# Interface mutations in a minibinder against a DjlA domain protein

The target is the co-chaperone DjlA N-terminal domain-containing protein from the Bacteroidota/Chlorobiota group.

Target sequence: MEINQFTKDEKLALVGLIEHLLMADNVVSYEETEALRNVVSELGEHDYRSLIHDYKSIIENIDSFKQFLMNIERQEAREVIYGTLFEIAEADFFDENESELLDWLAKEWDLDISINKDETSI

Starting binder sequence: DPKEELRETLVVIQILLERQMDRMLKKLEKAMEEEEEEEDGEEEIEEAIEKLMPLAEMYIIVNEMLEILNN

Predicted structure:
């Protein structure tokens, strides 16, 4: 499943999570830039910026954002969103607040984060 | 296409710079409110400006590069 197949709510969830978790005061790495470039390329620049605007206008605090995220029900979309966030953040460290939100999300979305993605990894 | 890849990368950098500048502006606004209540608020304002200025300079450069690529 690709990001361009997402509903508007699923796209807003992805972009909102990116805005909330991954662009605080941290130095932006090449790998974060490359992973984000893939997201922007699939959504389009105009739609990506529109989703940022919507996120900032609609979602006032973490509690309302969590309520919004609970309404994302399509499991395939949940898995793609979480995997995309992990790829963006893998080049950087997680702080405590980011880890807590991601752990909460994995449980709320019933994600299997304990399974190795690749049975033969090099 | 290398030119299109460069343009897309610059767009991403532009988005990231806008995000960082917005966060620094919010920190600056908070520091200005705290200056009225605390003696050390002026130092926080100066630190916020020092971080914000290079971001703004990079933003101007990125915008100029995008204008060149779009012509």
């Amino acid at each position: 499943m690709e990001i361009n197949q997402f509903t508007k709510d699923e796209k807003l969830a992805l972009v909102g999570l990116i805005e909330h978790l991954l662009m605080a005061d941290n130095v932006v790495s090449y790998e974060e830039t490359e992973a984000l470039r893939n997201v922007v390329s699939e959504l389009g620049e105009h739609d990506y910026r529109s989703l940022i605007h919507d996120y900032k206008s609609i979602i006032e605090n973490i509690d309302s954002f969590k309520q919004f995220l609970m309404n994302i029900e399509r499991q395939e979309a949940r898995e793609v969103i979480y995997g995309t966030l992990f790829e963006i953040a893998e080049a950087d460290f997680f702080d405590e607040n980011e880890s807590e939100l991601l752990d909460w999300l994995a449980k709320e979305w019933d994600l299997d984060i304990s399974i190795n993605k690749d049975e033969t990894s090099i | 296409d290398p030119k299109e890849e460069l343009r897309e990368t610059l767009v991403v950098i532009q988005i990231l710079l806008e995000r960082q500048m917005d966060r620094m502006l919010k920190k600056l606004e908070k520091a200005m409110e705290e200056e009225e209540e605390e003696e050390d608020g002026e130092e926080e304002i100066e630190e916020a400006i020092e971080k914000l200025m290079p971001l703004a300079e990079m933003y101007i450069i990125v915008n100029e590069m995008l204008e060149i690529l779009n012509n």

All structures and binding outcomes described here are computed predictions, and none has been measured.

## The binder's first helix and target E19, Y48 and R49

Round 1 combines T9->Y and R19->H. Binder T9 only grazes target R37, while binder R19 forms a salt bridge with target E19. Predicted affinity is essentially unchanged, and the starting binder remains the parent sequence. Y9 hydrogen-bonds to target E34 and R37, and H19 to target E19 and the backbone of L22 and M23. These bonds may simply offset the lost salt bridge.

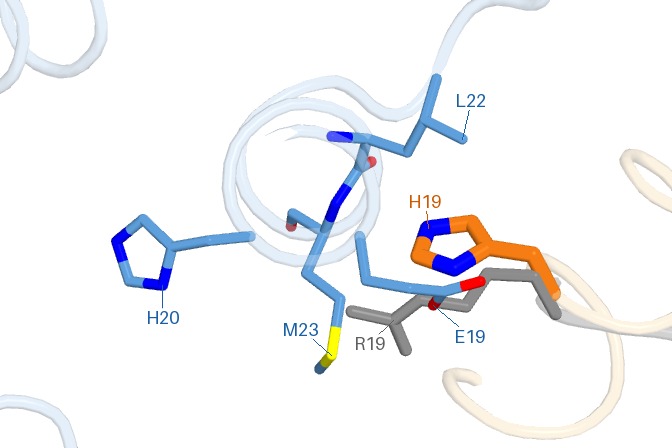
R19->H beside target E19, H20, L22 and M23, with the old side chain in gray, the new one in orange and target residues in blue. The close-ups each come from a single predicted structure, whose polar contacts are dashed; the description keeps to bonds found in a majority of the models.

Round 2 makes E18->R, replacing a glutamate that pairs with target R49. The mutation is computed to be unfavorable and is dropped. The new arginine cannot be placed reliably, but trading a salt bridge for two neighboring positive charges is a likely cause.

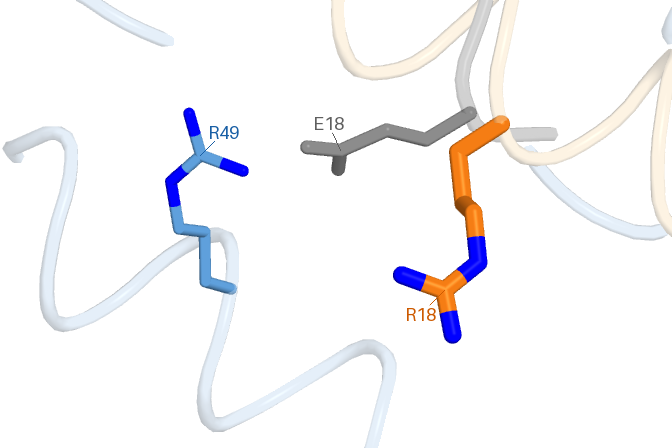
E18->R with target R49.

Round 3 pairs R7->E with I15->N. Binder R7 lightly brushes target E45, and binder I15 rests against target Y48. The result is a predicted loss. Neither new side chain has a dependable modelled position. Asparagine may suit the aromatic surface poorly, although its effect cannot be separated from the charge reversal.

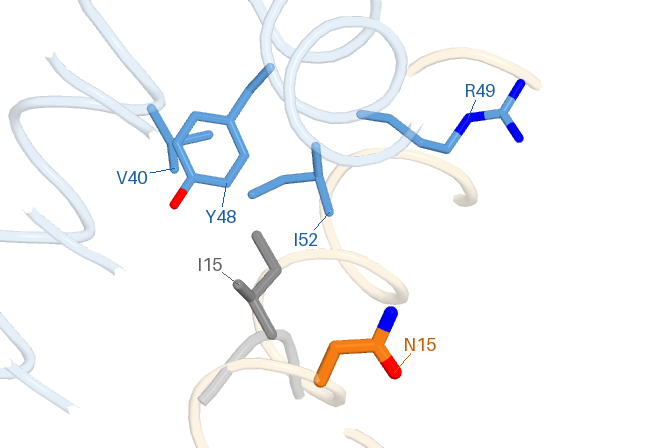
I15->N with target V40, Y48, R49 and I52.

Round 4 introduces I15->F and E18->Y at the residues that meet target Y48 and R49, respectively. The calculation disfavors the pair, so the parent sequence stands. The placement of both rings is uncertain. Tyrosine cannot keep the salt bridge, and phenylalanine may be too bulky for the site.

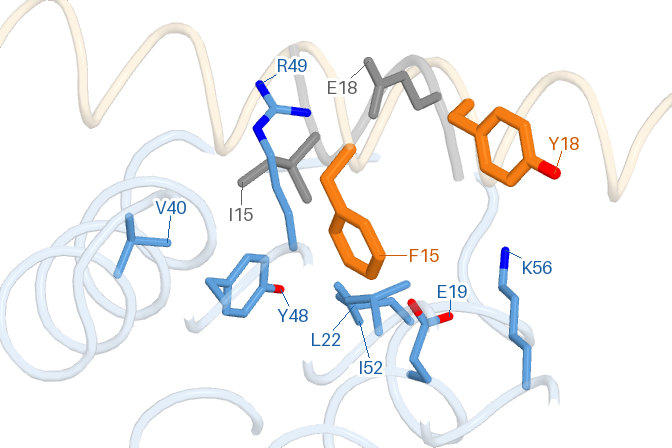
I15->F and E18->Y with target E19, L22, V40, Y48, R49, I52 and K56.

## The surface around target L36 and R37

Round 5 tests E5->Y and V12->A. Binder E5 makes marginal contact with target R37, and binder V12 lies against target T33, L36, R37 and V40. Predicted affinity is higher, and both mutations enter the parent sequence. Y5 lies along target R37 and hydrogen-bonds to target E34, while A12 retains target L36 and R37. Binder E8, I13 and I15 gain contacts with target S41, T33 and L36, respectively. The ring may anchor the helix and the small alanine may let it settle closer, but their contributions are not separated.

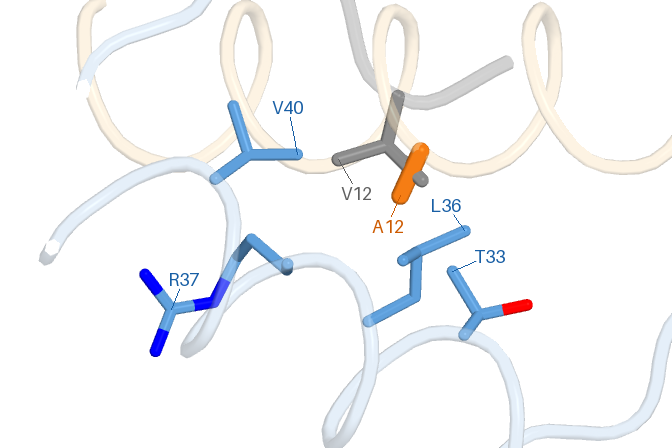
V12->A with target T33, L36, R37 and V40.

Round 6 makes L16->I, at a leucine that now touches target L36. The modelled interaction gets stronger, and I16 is carried forward. It contacts target L22, V28 and E32 as well as L36, and binder Q20 gains a hydrogen bond to the backbone of target V27. Because the two residues are equal in size, the benefit probably comes from shape: isoleucine branches nearer the backbone and appears to fill this largely nonpolar patch better.

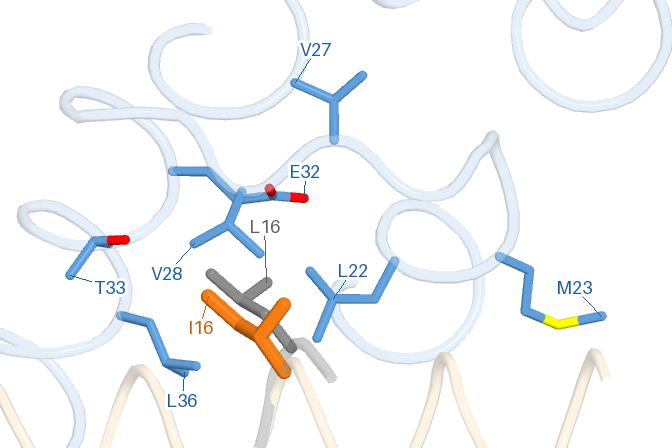
L16->I with target L22, M23, V27, V28, E32, T33 and L36.

Round 7 applies Y5->L and E8->Q. Binder Y5 engages target E34 and R37, while binder E8 forms a salt bridge with target R37 and a hydrogen bond with target S41. Predicted affinity is lower, and neither mutation is kept. Both replacements still lean on target R37, but the hydrogen bonds and salt bridge are gone, which plausibly explains the loss. Binder R19 also comes near the like charge of target K56.

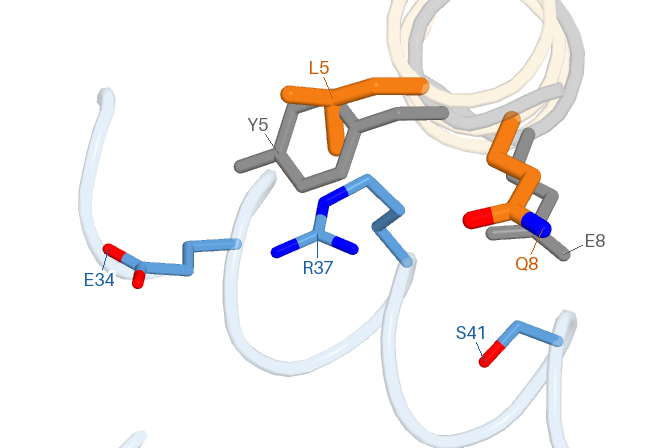
Y5->L and E8->Q with target E34, R37 and S41.

Round 8 replaces the same tyrosine through Y5->Q and adds M24->Y, at a methionine that just reaches target N26. This combination is computed to be unfavorable. Q5 keeps contact with target R37 but loses the bond to target E34, and Y24 only skims target A24, D25 and N26. Position 5 is the likelier source of the loss, since its contacts change more.

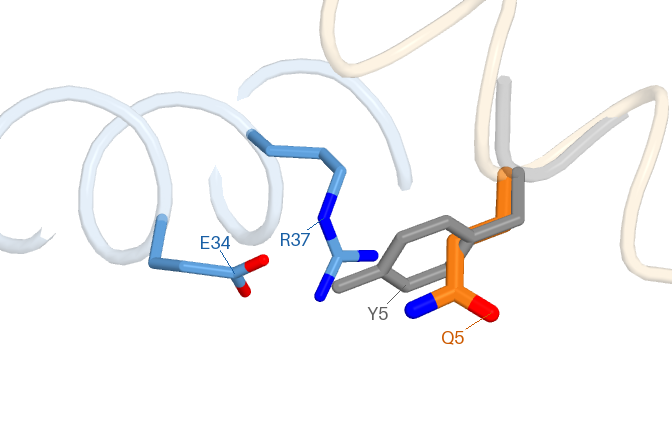
Y5->Q with target E34 and R37.

In round 9, Y5->S and E8->P again alter the residues facing target E34, R37 and S41. The modelled interaction gets weaker, and the parent sequence keeps Y5 and E8. Binder S5 and T9 hydrogen-bond to target R37, and binder Q20 to the backbone of target A24, but P8 hardly engages the target. The new bonds apparently cannot make up for the missing ring and salt bridge, and proline may also distort the helix.

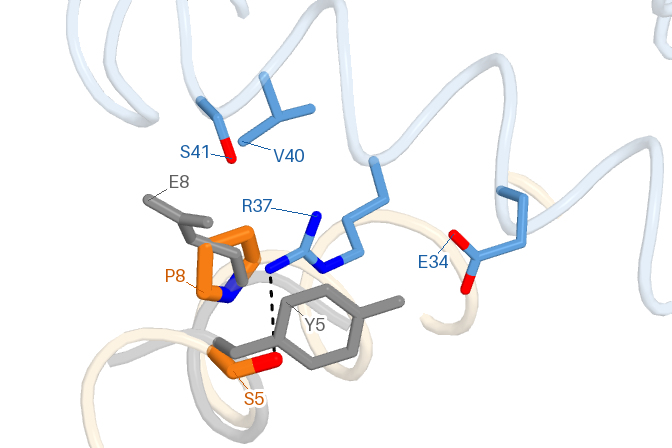
Y5->S and E8->P with target E34, R37, V40 and S41.

## The target's D25–V28 loop and its flanking helices

Round 10 makes K51->R in the binder's second helix, where the lysine grazes target N26. The calculation is indifferent, and K51 stays. The arginine finds no lasting partner, suggesting that little is at stake in this contact.

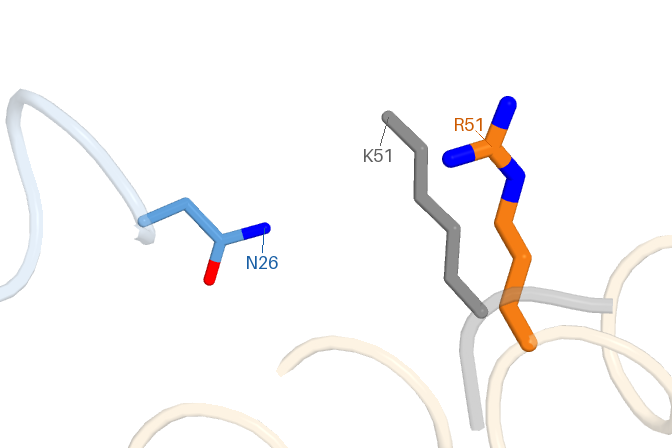
K51->R with target N26.

Round 11 combines R19->T and Q20->K. Binder R19 pairs with target E19 and touches target L22, while binder Q20 meets target N26 and hydrogen-bonds to the backbone of target D25 and V27. The outcome is a predicted gain, and both mutations join the parent sequence. T19 hydrogen-bonds to target E19 and still touches target L22. K20 forms salt bridges with target D25 and E32 and bonds to the backbone of target M23 and V27. Nearby, binder R23 gains a bond to the backbone of target H20. A positive charge among these acids and carbonyls is a plausible source of the gain, though threonine may share the credit.

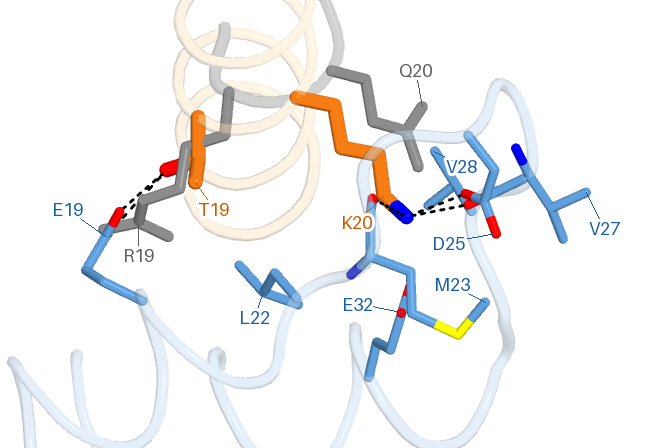
R19->T and Q20->K with target E19, L22, M23, D25, V27, V28 and E32.

Round 12 tests E8->D and I13->L. Binder E8 bonds to target R37 and S41, and binder I13 sits against target V28 and T33. The pair is favored by the calculation and is carried forward. D8 contacts target R37, V40 and S41 without the earlier salt bridge, and L13 keeps only target T33. Binder T9, V11 and I16 pick up contacts with target R37, V40 and L22, respectively, while binder L17, T19 and K20 give some up. A small reseating of the helix is possible, but the contacts do not clearly explain the gain.

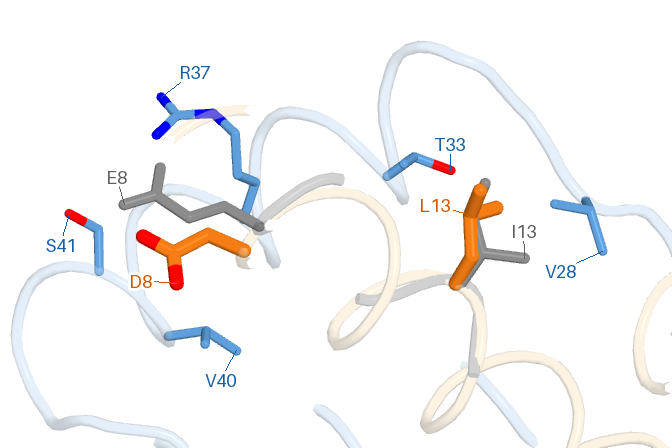
E8->D and I13->L with target V28, T33, R37, V40 and S41.

## The target helix bearing E45, Y48 and R49

Round 13 makes E18->R together with L55->I. Binder E18 still pairs with target R49, and binder L55, in the second helix, lies at the fringe of target N26 and V28. Predicted affinity is lower, and the mutations are discarded. R18 has no stable target contact, I55 remains peripheral, and binder K20 and K51 lose packing against target L22 and N26, respectively. In light of round 2, the broken salt bridge is the probable cause.

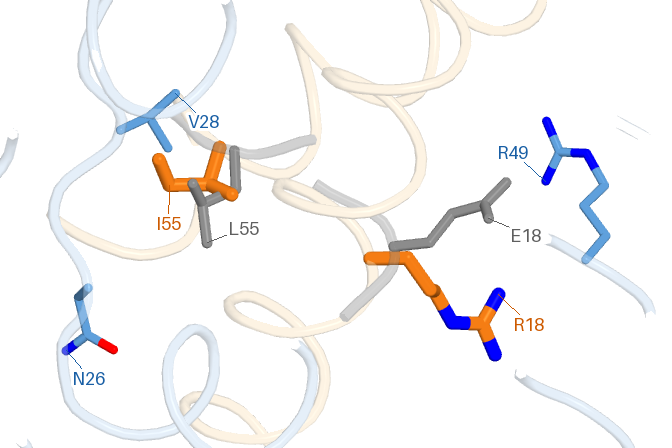
E18->R and L55->I with target N26, V28 and R49.

Round 14 introduces Q14->R, replacing a glutamine that hydrogen-bonds to target R49. The calculation disfavors it, and Q14 stays. R14 forms a salt bridge with target E45 but also sits close to target R49, and binder D8 and K20 lose packing against target V40 and L22, respectively. Repulsion and the lost hydrogen bond seem to outweigh the new ion pair.

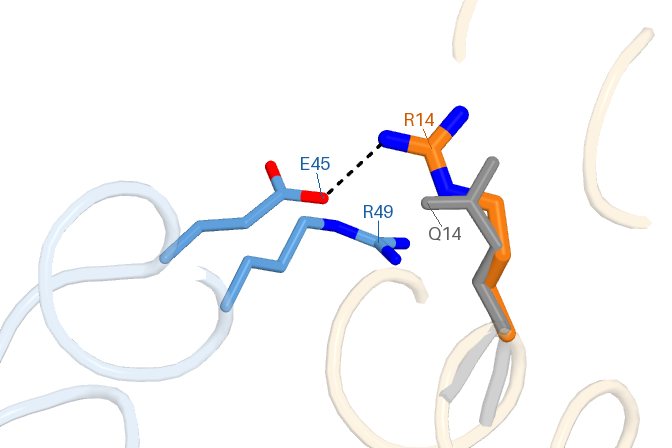
Q14->R with target E45 and R49.

Round 15 makes I15->Y, at an isoleucine nestled against target L36 and Y48. The predicted loss is large, and I15 is retained. Y15 keeps both contacts, adds target L22 and I52, and hydrogen-bonds to target E19, so the contacts alone do not account for the result. The ring may crowd the site, which would also fit the phenylalanine variant of round 4.

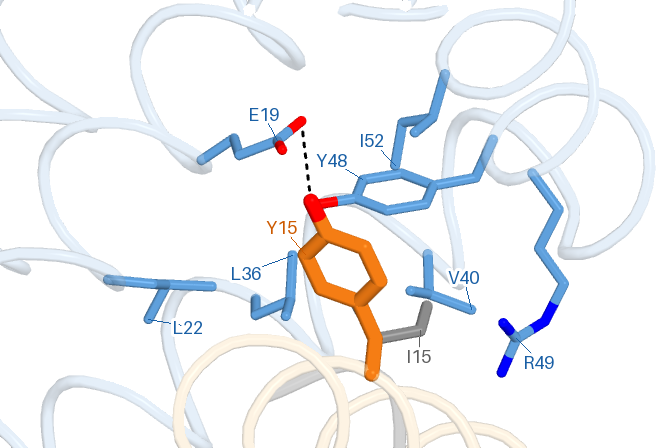
I15->Y with target E19, L22, L36, V40, Y48, R49 and I52.

## Binder position 8 and the periphery

Round 16 pairs D8->E with K26->S. Binder D8 touches target R37, V40 and S41, whereas binder K26 has no persistent contact. The modelled interaction is about as strong as before, and the parent sequence is unchanged. E8 recovers its salt bridge to target R37 and hydrogen bond to target S41, but binder T9 and V11 lose target R37 and V40, respectively. S26 stays unengaged, and the changes around position 8 may cancel.

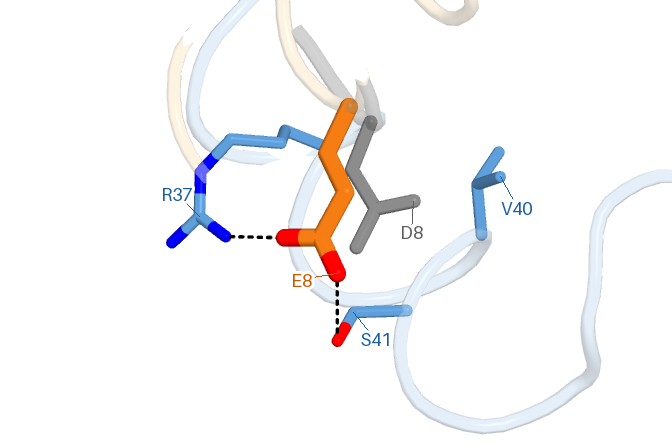
D8->E in round 16, with target R37, V40 and S41.

Round 17 combines the same D8->E with K51->R, at a lysine that now rests on target N26. There is no clear predicted gain or loss, and neither mutation is adopted. E8 makes the same exchange of contacts, R51 scarcely reaches target N26, and binder K20 loses packing against target L22. Either acid therefore seems acceptable at position 8, which hints that L13 contributes to the gain in round 12.

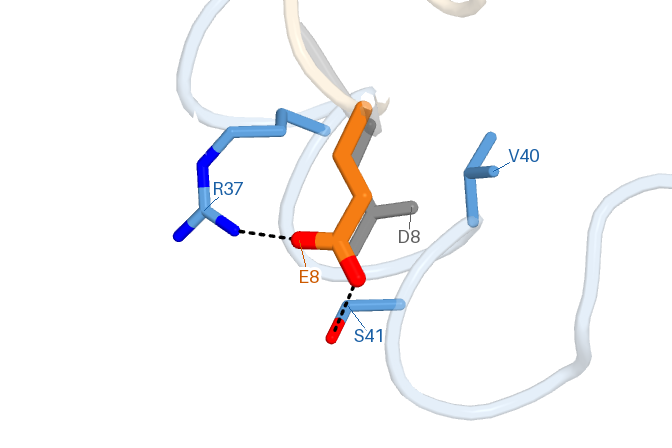
D8->E in round 17, with target R37, V40 and S41.

Round 18 makes E37->K in a binder loop, where the glutamate has no consistent target partner. Predicted affinity stays level, and the mutation is not kept. The lysine is equally unengaged, probably because it is too distant for its charge to matter.

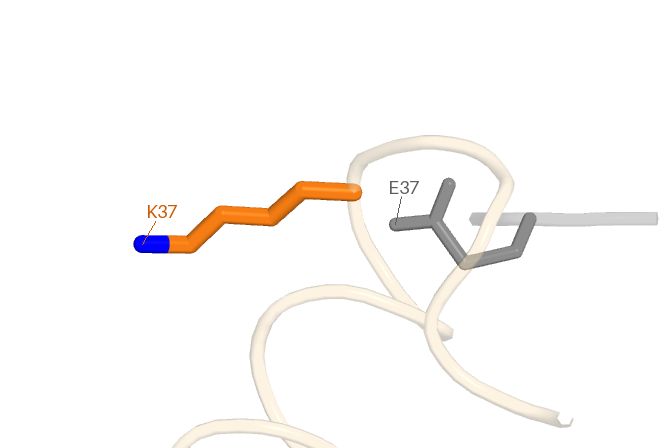
E37->K, with the old binder overlaid on the new pose and no target residue near enough to draw.

## The interface as a whole

The best design is the parent sequence established in round 12: DPKEYLRDTLVALQIILETKMDRMLKKLEKAMEEEEEEEDGEEEIEEAIEKLMPLAEMYIIVNEMLEILNN

It carries E5->Y, E8->D, V12->A, I13->L, L16->I, R19->T and Q20->K, all in the first helix. Its predicted affinity is far higher than that of the starting binder, and its interface is modelled with confidence.

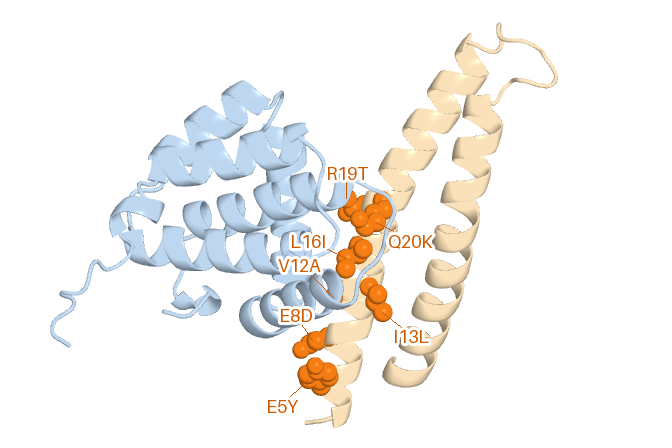
The final complex, with the target in pale blue, the binder in pale orange and side chains that differ from the start as orange spheres.

Against this target, the predictions favor a helix with compact nonpolar side chains at the center of its binding face. Binder A12 meets target L36 and R37, L13 meets target T33, I15 meets target L36 and Y48, and I16 fills the patch around target L22, V28 and L36. Only I16 is shown to give a predicted gain on its own. The second helix adds edge contacts, from binder K51 to target N26 and from binder M58 to target V28.

Around this center, the calculations favor polar groups matched to their local partners. These are tyrosine at binder position 5 for target E34 and R37, either acid at 8 beside target R37, and glutamine at 14 with glutamate at 18 for target R49. Toward the target's loop, they favor a hydrogen-bonding residue such as threonine at 19 for target E19, together with lysine at 20 for target D25 and E32.

The predictions argue against arginine at binder positions 14 and 18, next to target R49, and strongly against tyrosine at 15. Variants with asparagine or phenylalanine at 15, glutamine or proline at 8, or a replacement for Y5 are also disfavored, although each carries a second mutation that may share the blame.